# Editing an antibody against an archaeal Lrp/AsnC regulator

How does an antibody grip a surface where acidic and basic side chains lie among hydrophobic patches and exposed backbone? Burying a polar group costs it its water, and a charge that suits one neighbour may repel the next. The helices, strands and loops of this site on an archaeal Lrp/AsnC family transcriptional regulator pose that problem.

Target sequence: MKFEYYVFFEIEVAKLDKIISELMNIPQLKELVLITGQYDLIAKFETENPEELRKVLVETISSIPGVKHTVTATVIERYR

Starting antibody Fv: VH: EVQLVESGGALVQPGRSLRLSCAASGFTSNRNDMHWVRQAPGKGLEWVSGISGSDGTAGYADSVKGRFTISRDNAKNSLYLQVNSLRAEDTALYYCVKLGWIDDEDTGRLDSVYYWGQGTLVTVSS VL: DIVMTQFPLSLPVTPGEPASISCRSSQSLRRGFSSSSVDWYLQKPGQSPQLLIYLVSDRFSGVPDRFSGSGSGTDFTLKISRVEAEDVGVYYCMQDYGTLTFGQGTRLEIK

Here is the predicted structure of the unmutated complex.
């Protein structure tokens, strides 16, 4: 069973290229986009279990220089 | 509970050196950014130096470049500042400042904030 | 380099009255989509700075709801809806763009 999540990022703009590079090294990452509005990036992650995502957030993402804030949304249902 | 404890401050003559230390405990990661911030008596807060937790990149304020060296020991969760060629203007309370995270599982938010120690006093006087 | 400018630098207030402190950044490091973030600290006499507001407007745990933050771009404001005696101290705004940049401080005193 696959678990899907969208993670929204607020970041230091000056570190965008570094942040992208570090995020691209995460095996569970499936999509990464730069967006307009309140948030700067959206990442889609797929994991085998919820504990796997928790570990990515706390151990990997929280250590990326320039990441200020994240909000994680779990996909409940996919219509497309 | 997170704690930052600074040590190594002293009264010294101009031109001398000191090594400041900061021990961190209770943080969820030993890889978060750390900084030294100082405050001269009656003055405002001044960033002195910082070191990245992920790649060890260090930065310095212009007023201390070439005289101060920041380092960290991630295994001990410790931060250091070697302060050389001290001047009267370096007299200040030196704070250790470390990035930590507020983790709210109920809302899915993970926010970064800085935690502060109580400071260690360096006095440079003839 | 980014400079943070606070005003006023001295703020005498009668207890129960509102207070407002402004902070302006000399520039925004934006690519048109990113926002600047500001934290607010209170340093009470003889104490280290304590966090009041982070991410422009979010109150830190235990901070009374009479404190609020707002702003965007280069202009940020801390408001105290009704000043109390325990609010005395020096208020600092701060931005983190790899270095920590502080405003000069605003001394709030009871007149």
């Amino acid at each position: 069973m696959k678990f899907e999540y969208y993670v929204f990022f607020e970041i230091e703009v000056a570190k965008l290229d570094k942040i992208i590079s570090e995020l691209m090294n995460i095996p569970q990452l499936k999509e990464l986009v730069l967006i307009t509005g309140q948030y700067d990036l959206i990442a889609k992650f797929e994991t085998e279990n919820p504990e796997e995502l928790r570990k990515v957030l706390v151990e990997t993402i929280s250590s990326i220089p320039g990441v200020k804030h994240t909000v994680t949304a779990t996909v409940i249902e996919r219509y497309r | 509970e997170v704690q930052l404890v600074e040590s190594g401050g002293a009264l010294v003559q101009p031109g001398r050196s000191l090594r400041l230390s900061c021990a961190a405990s209770g943080f969820t990661s030993n890889r978060n950014d750390m900084h030294w911030v100082r405050q001269a008596p009656g003055k405002g807060l001044e960033w002195v130096s910082g070191i990245s937790g992920s790649d060890g990149t260090a930065g310095y304020a212009d007023s201390v470049k070439g005289r101060f060296t920041i380092s960290r020991d991630n295994a001990k969760n410790s931060l250091y500042l070697q302060v050389n060629s001290l001047r009267a203007e370096d007299t200040a309370l030196y704070y250790c400042v470390k990035l930590g995270w507020i983790d709210d599982e109920d809302t899915g938010r993970l926010d970064s904030v800085y935690y502060w120690g109580q400071g260690t006093l360096v006095t440079v006087s003839s | 380099d980014i400079v943070m400018t606070q005003f006023p630098l001295s703020l005498p207030v009668t207890p129960g009255e509102p207070a407002s402190i402004s902070c302006r950044s000399s520039q925004s490091l934006r690519r048109g989509f990113s926002s600047s973030s500001v934290d607010w600290y209170l340093q009470k006499p003889g104490q280290s700075p304590q966090l009041l507001i982070y991410l422009v407007s979010d109150r830190f745990s235990g901070v009374p709801d009479r404190f609020s933050g707002s702003g965007s771009g280069t202009d940020f404001t801390l408001k105290i809806s009704r000043v109390e005696a325990e609010d005395v101290g020096v208020y600092y705004c701060m931005q983190d763009y790899g270095t920590l940049t502080f405003g000069q401080g605003t001394r709030l005193e009871i007149k």

Every structure and shift in binding here comes from computation, not experiment. Numbering runs sequentially along each chain rather than following an antibody scheme. Each mutant is compared with the parent sequence, the best design so far.

## Heavy-chain S52D + G108N

Heavy-chain S52 lies in CDR-H2 and G108 in CDR-H3. Neither has assignable contacts, because the starting antibody cannot be placed reliably on the target.

The pair is predicted to boost binding and is carried forward. D52 forms a salt bridge with target K15, while N108 rests against target strand residue T72, hydrogen-bonding backbone to backbone. Either edit could help settle the antibody.

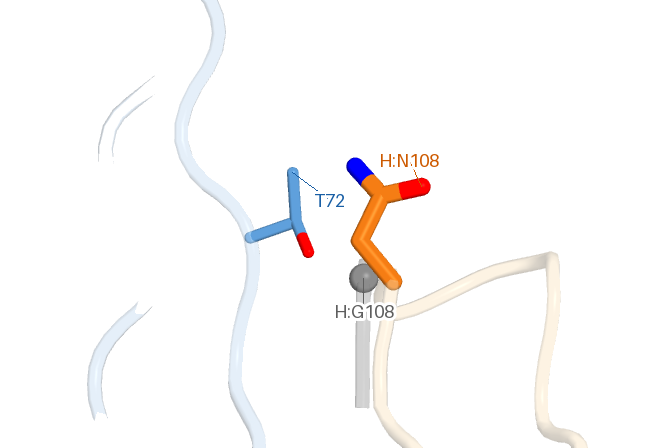
Heavy-chain G108N beside target T72, with the old residue gray, the new one orange and the target blue. The close-ups each come from a single predicted structure, whose polar contacts are dashed; the discussion ignores those that don't recur across predictions.

## Heavy-chain D103L + S112P

In CDR-H3, D103 pairs with target R54, and S112 lies against target K68, hydrogen-bonding to its backbone.

These edits are predicted to diminish binding sharply, so the parent sequence stays. No dependable binding geometry remains. Leucine cannot form a salt bridge and proline cannot donate a hydrogen bond, so both are plausible causes.

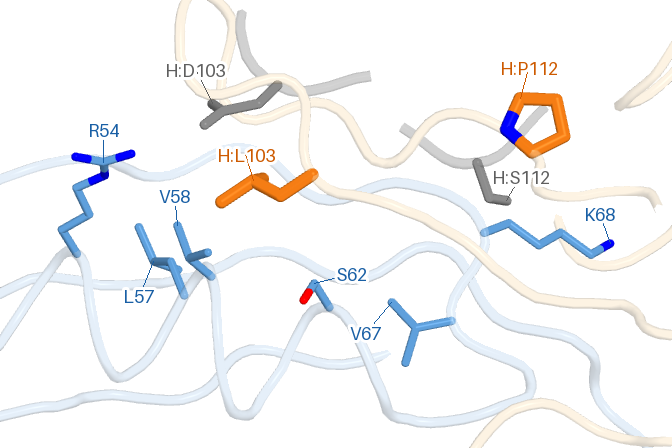
Heavy-chain D103L + S112P with target R54, V58, S62 and K68.

## Heavy-chain S112P

This mutant changes only heavy-chain S112, the partner of target K68's backbone.

Predicted binding diminishes greatly, and the edit is dropped. The complex is again uncertain, even with heavy-chain D103 intact. This parent sequence may depend on serine's hydrogen bonds or flexibility to seat CDR-H3.

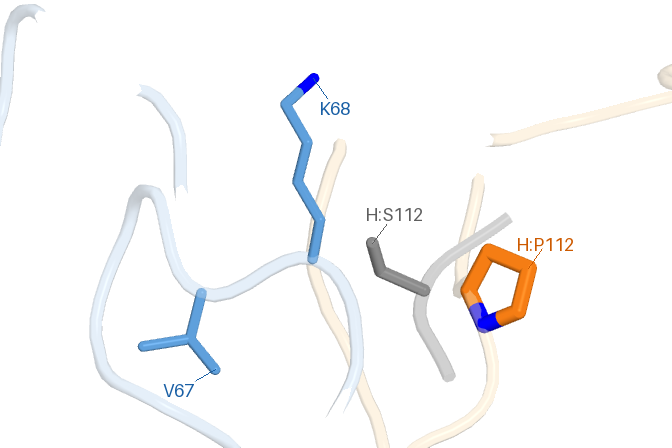
Heavy-chain S112P near target V67 and K68.

## Heavy-chain D103R + light-chain S34A

Heavy-chain D103 makes the salt bridge to target R54. Light-chain S34, in CDR-L1, touches target G37 and hydrogen-bonds to its backbone.

The combination is predicted to diminish binding and is set aside. The mutant has no trustworthy placement. Arginine probably repels target R54, but alanine's lack of a hydroxyl could also matter.

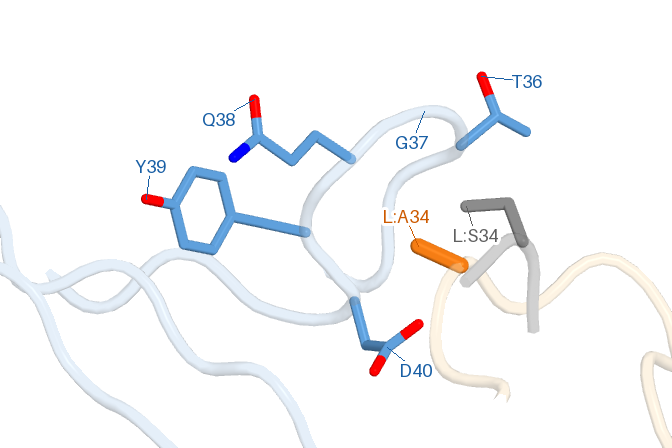
Light-chain S34A beside target residues T36 through D40.

## Heavy-chain S54G + E105P

S54 in CDR-H2 rests on target P65, while E105 in CDR-H3 forms a salt bridge with target R54.

A boost in binding is predicted, and both edits join the parent sequence. G54 only grazes target P65, and P105 has no persistent contact, so the contacts do not explain the gain. Flexible glycine or rigid proline may favor a suitable loop shape.

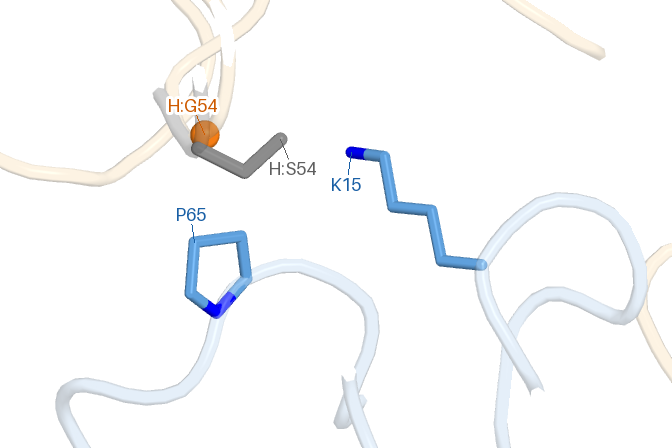
Heavy-chain S54G with target K15 and P65.

## Heavy-chain N32T + D33N

In CDR-H1, N32 brushes target S62. Its neighbour D33 pairs with target K15 but also sits near the negatively charged target E12.

This mutant is predicted to diminish binding and is discarded. T32 makes no lasting contact, and N33 trades the salt bridge for a hydrogen bond to target E12. Light-chain F33 and D96 also lose their respective contacts with target L16 and K68. Aspartate's attraction may outweigh its repulsion here, though neither edit is tested alone.

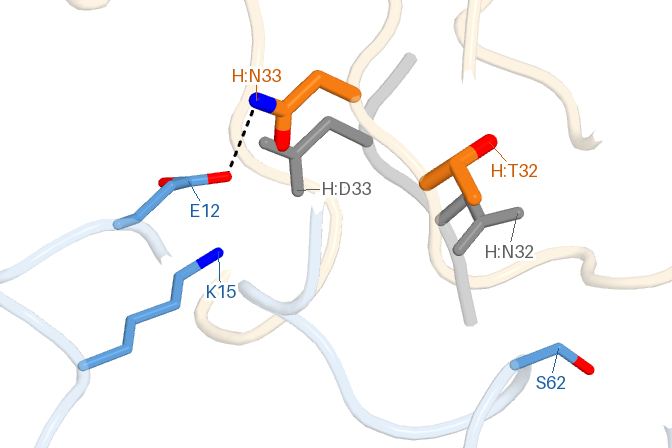
Heavy-chain N32T + D33N among target E12, K15 and S62.

## Heavy-chain S112P with G54 and P105 present

In the current parent sequence, heavy-chain S112 still hydrogen-bonds to the backbone of target K68.

Proline is predicted to diminish binding steeply, so serine stays. P112 nestles against target K68 and H69 without those bonds. Heavy-chain N108 loses its backbone pairing with target T72, and light-chain F33 loses contacts with target L16 and D40. In this setting, the disturbance seems to spread across both chains.

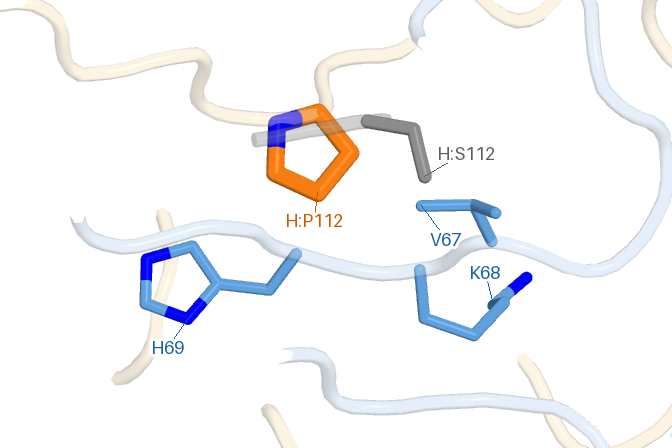
Heavy-chain S112P against target V67, K68 and H69.

## Heavy-chain S112E + light-chain S34H

Heavy-chain S112 holds target K68's backbone, while light-chain S34 now only skims target G37, Q38 and D40.

Diminished binding is predicted, and neither edit is kept. E112 retains the backbone pairing and adds a salt bridge to target K68, while H34 hydrogen-bonds to target G37's backbone. However, serine's additional hydrogen bond disappears, and CDR-H1 contacts shift, separating heavy-chain R31 from target E22. The losses may outweigh the gains.

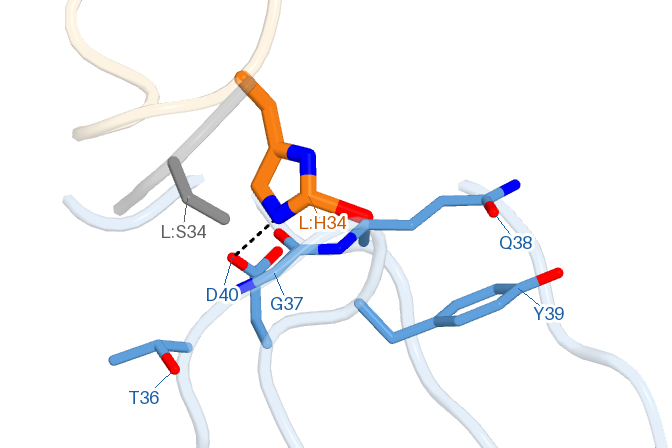
Light-chain S34H alongside target G37, Q38 and D40.

## Heavy-chain G54L

Heavy-chain G54 makes only glancing contact with target loop residue P65.

Leucine here is predicted to diminish binding, leaving the parent sequence unchanged. L54 does pack against target P65, and the light chain gains hydrogen bonds. Yet heavy-chain R31, W101 and R109 lose contacts with target S63, K68 and V71, respectively. Added bulk may nudge the other loops out of position.

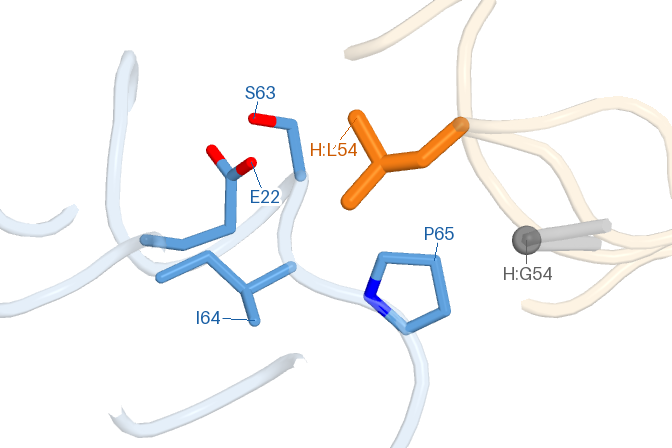
Heavy-chain G54L near target E22, S63, I64 and P65.

## Heavy-chain W101F + light-chain S37D

W101 in CDR-H3 covers target S62, V67 and K68 and hydrogen-bonds to the S62 backbone. S37 in CDR-L1 has no regular target partner.

Together the edits are predicted to boost binding, giving a new parent sequence. F101 keeps the packing against target S62, which heavy-chain L110 now also touches. D37 lands near target E10, a seemingly unfavorable meeting of like charges. The smaller ring may let CDR-H3 fit more closely, but the credit cannot be divided.

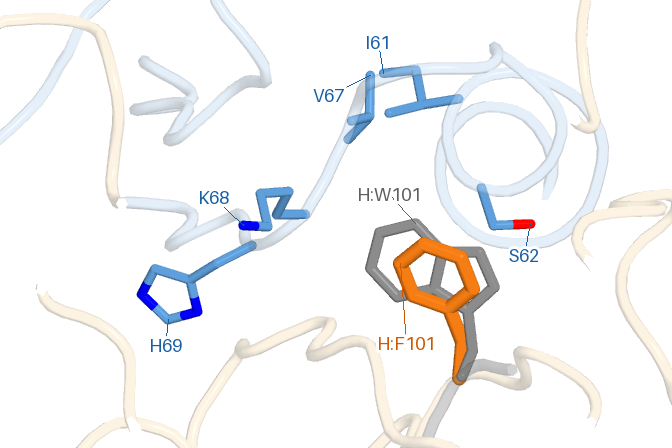
Heavy-chain W101F with target S62, V67 and K68.

## Heavy-chain S29M + R31N

In CDR-H1, S29 lightly touches target S62 and S63. Heavy-chain R31 stretches along target S62 through P65, hydrogen-bonding to the backbone of target I64 and V67.

Binding is predicted to diminish, and the mutant is rejected. M29 gains no contact, and N31 merely grazes target S63 and P65. Asparagine probably lacks the reach to replace arginine.

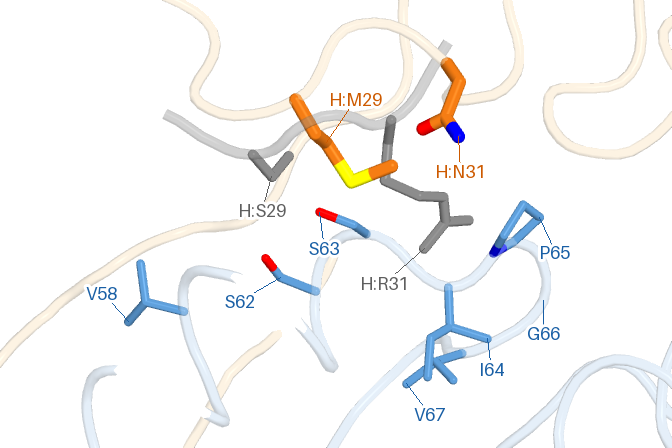
Heavy-chain S29M + R31N beside target V58 and S62 through V67.

## Light-chain G32Y

G32 in CDR-L1 sits at the fringe of target I11, V13 and D40.

The edit is predicted to diminish binding, so glycine remains. Y32 finds no stable contact, although light-chain D37 gains a salt bridge to target K68. The contacts offer no clear explanation, but the loop may need glycine's small size or backbone freedom.

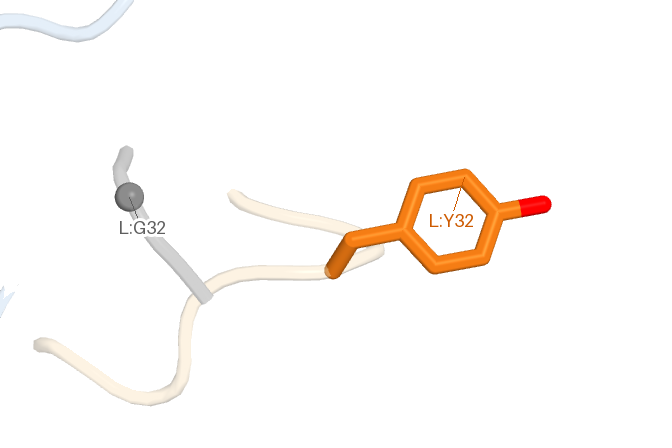
Light-chain G32Y, with the old binder overlaid on the new pose and no target residue close enough to draw.

## Heavy-chain D52R

Heavy-chain D52 forms a salt bridge with target K15 while lying near the acidic target E12.

Reversing its charge is predicted to diminish binding severely, and aspartate is retained. The antibody can no longer be positioned with confidence. Arginine might have paired with target E12, but its bulk or repulsion from target K15 probably dominates.

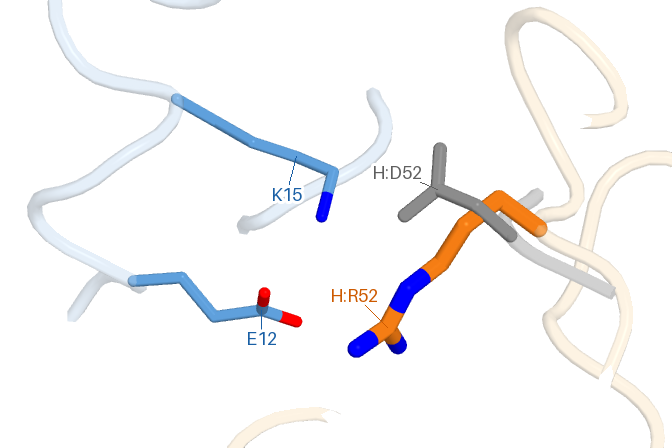
Heavy-chain D52R overlaid on the earlier design's pose, beside target E12 and K15.

## Heavy-chain G54L + S112T

Heavy-chain G54 skims target P65, and heavy-chain S112 bonds to target K68's backbone.

The prediction is diminished binding, so the parent sequence stands. T112 preserves serine's interactions, as its hydroxyl allows, and L54 presses against target K18 and P65. Leucine is the likelier cause, since it is also unfavorable alone in an earlier parent sequence.

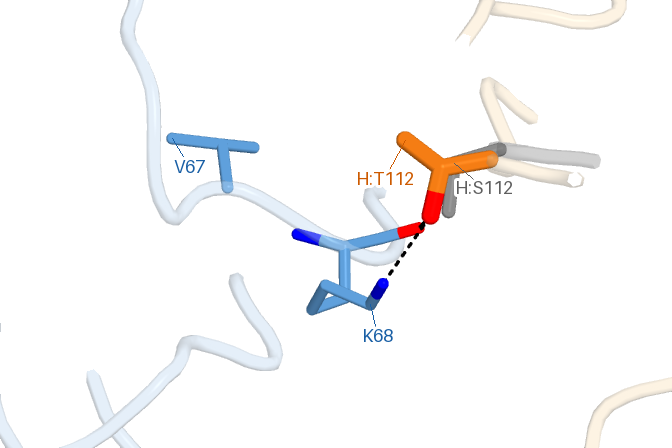
Heavy-chain S112T near target V67 and K68.

## Heavy-chain S112P with heavy-chain F101 and light-chain D37 present

Heavy-chain S112 continues to touch target K68 and hydrogen-bond to its backbone.

This time proline is predicted to boost binding, and it is kept. As before, P112 lies against target K68 and H69, and heavy-chain N108 loses its backbone pairing with target T72. Now, however, CDR-H1 gains contacts: S29 and N32 hydrogen-bond to target S63 and S62, respectively, and D33 pairs with target K68. Only heavy-chain W101F + light-chain S37D separate this mutant from the previous proline mutant, suggesting that one or both let the interface accommodate it.

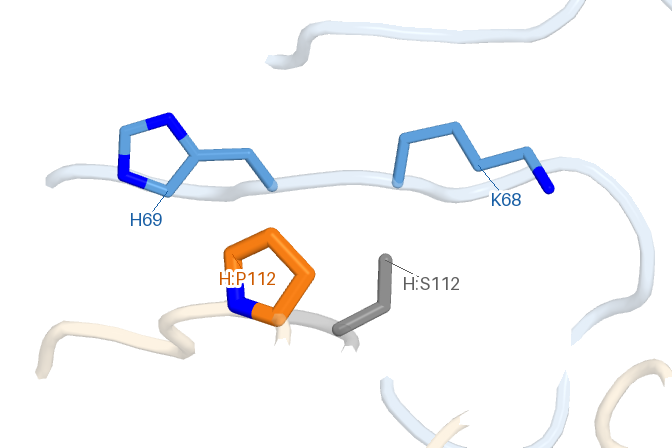
Heavy-chain S112P beside target K68 and H69.

## The resulting design

The best design carries heavy-chain S52D + S54G + W101F + E105P + G108N + S112P and light-chain S37D. Together these are predicted to boost binding greatly over the start, with a confidently modelled interface.

Final sequence: VH: EVQLVESGGALVQPGRSLRLSCAASGFTSNRNDMHWVRQAPGKGLEWVSGIDGGDGTAGYADSVKGRFTISRDNAKNSLYLQVNSLRAEDTALYYCVKLGFIDDPDTNRLDPVYYWGQGTLVTVSS VL: DIVMTQFPLSLPVTPGEPASISCRSSQSLRRGFSSSDVDWYLQKPGQSPQLLIYLVSDRFSGVPDRFSGSGSGTDFTLKISRVEAEDVGVYYCMQDYGTLTFGQGTRLEIK

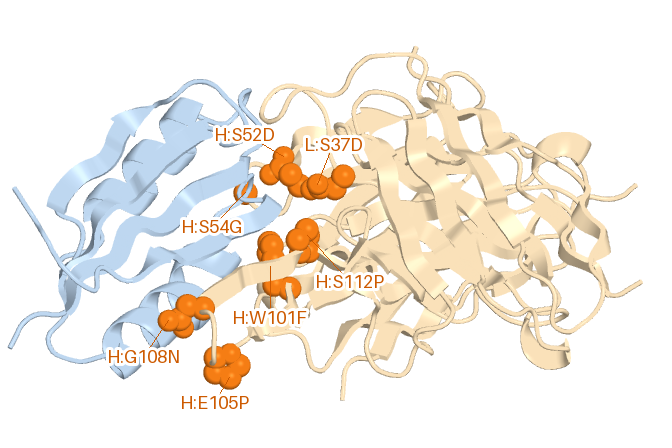
The whole final complex, with the target pale blue, the binder pale orange and side chains that differ from the start as orange spheres.

## What this target wants

The predictions favor a CDR-H3 that follows the target strand from K68 to T72. Heavy-chain L110 pairs backbones with target T70 and sets its hydrophobic side chain against target L57. Around it, heavy-chain N108 meets target T72, and aromatic heavy-chain F101 covers target S62 and K68.

They also favor acids facing the target's basic residues: heavy-chain D33 and D52 at K15, heavy-chain D103 at R54, and heavy-chain D33 and light-chain D96 at K68. A long, basic heavy-chain R31 reaches target E22 and nearby backbone.

The models argue against arginine at heavy-chain 52, against bulk replacing glycine at heavy-chain 54 or light-chain 32 and, from paired edits only, against removing the charges at heavy-chain 31, 33 and 103. Heavy-chain 112 depends on context: serine is preferred in the earlier parent sequences, and proline only once heavy-chain F101 and light-chain D37 are present.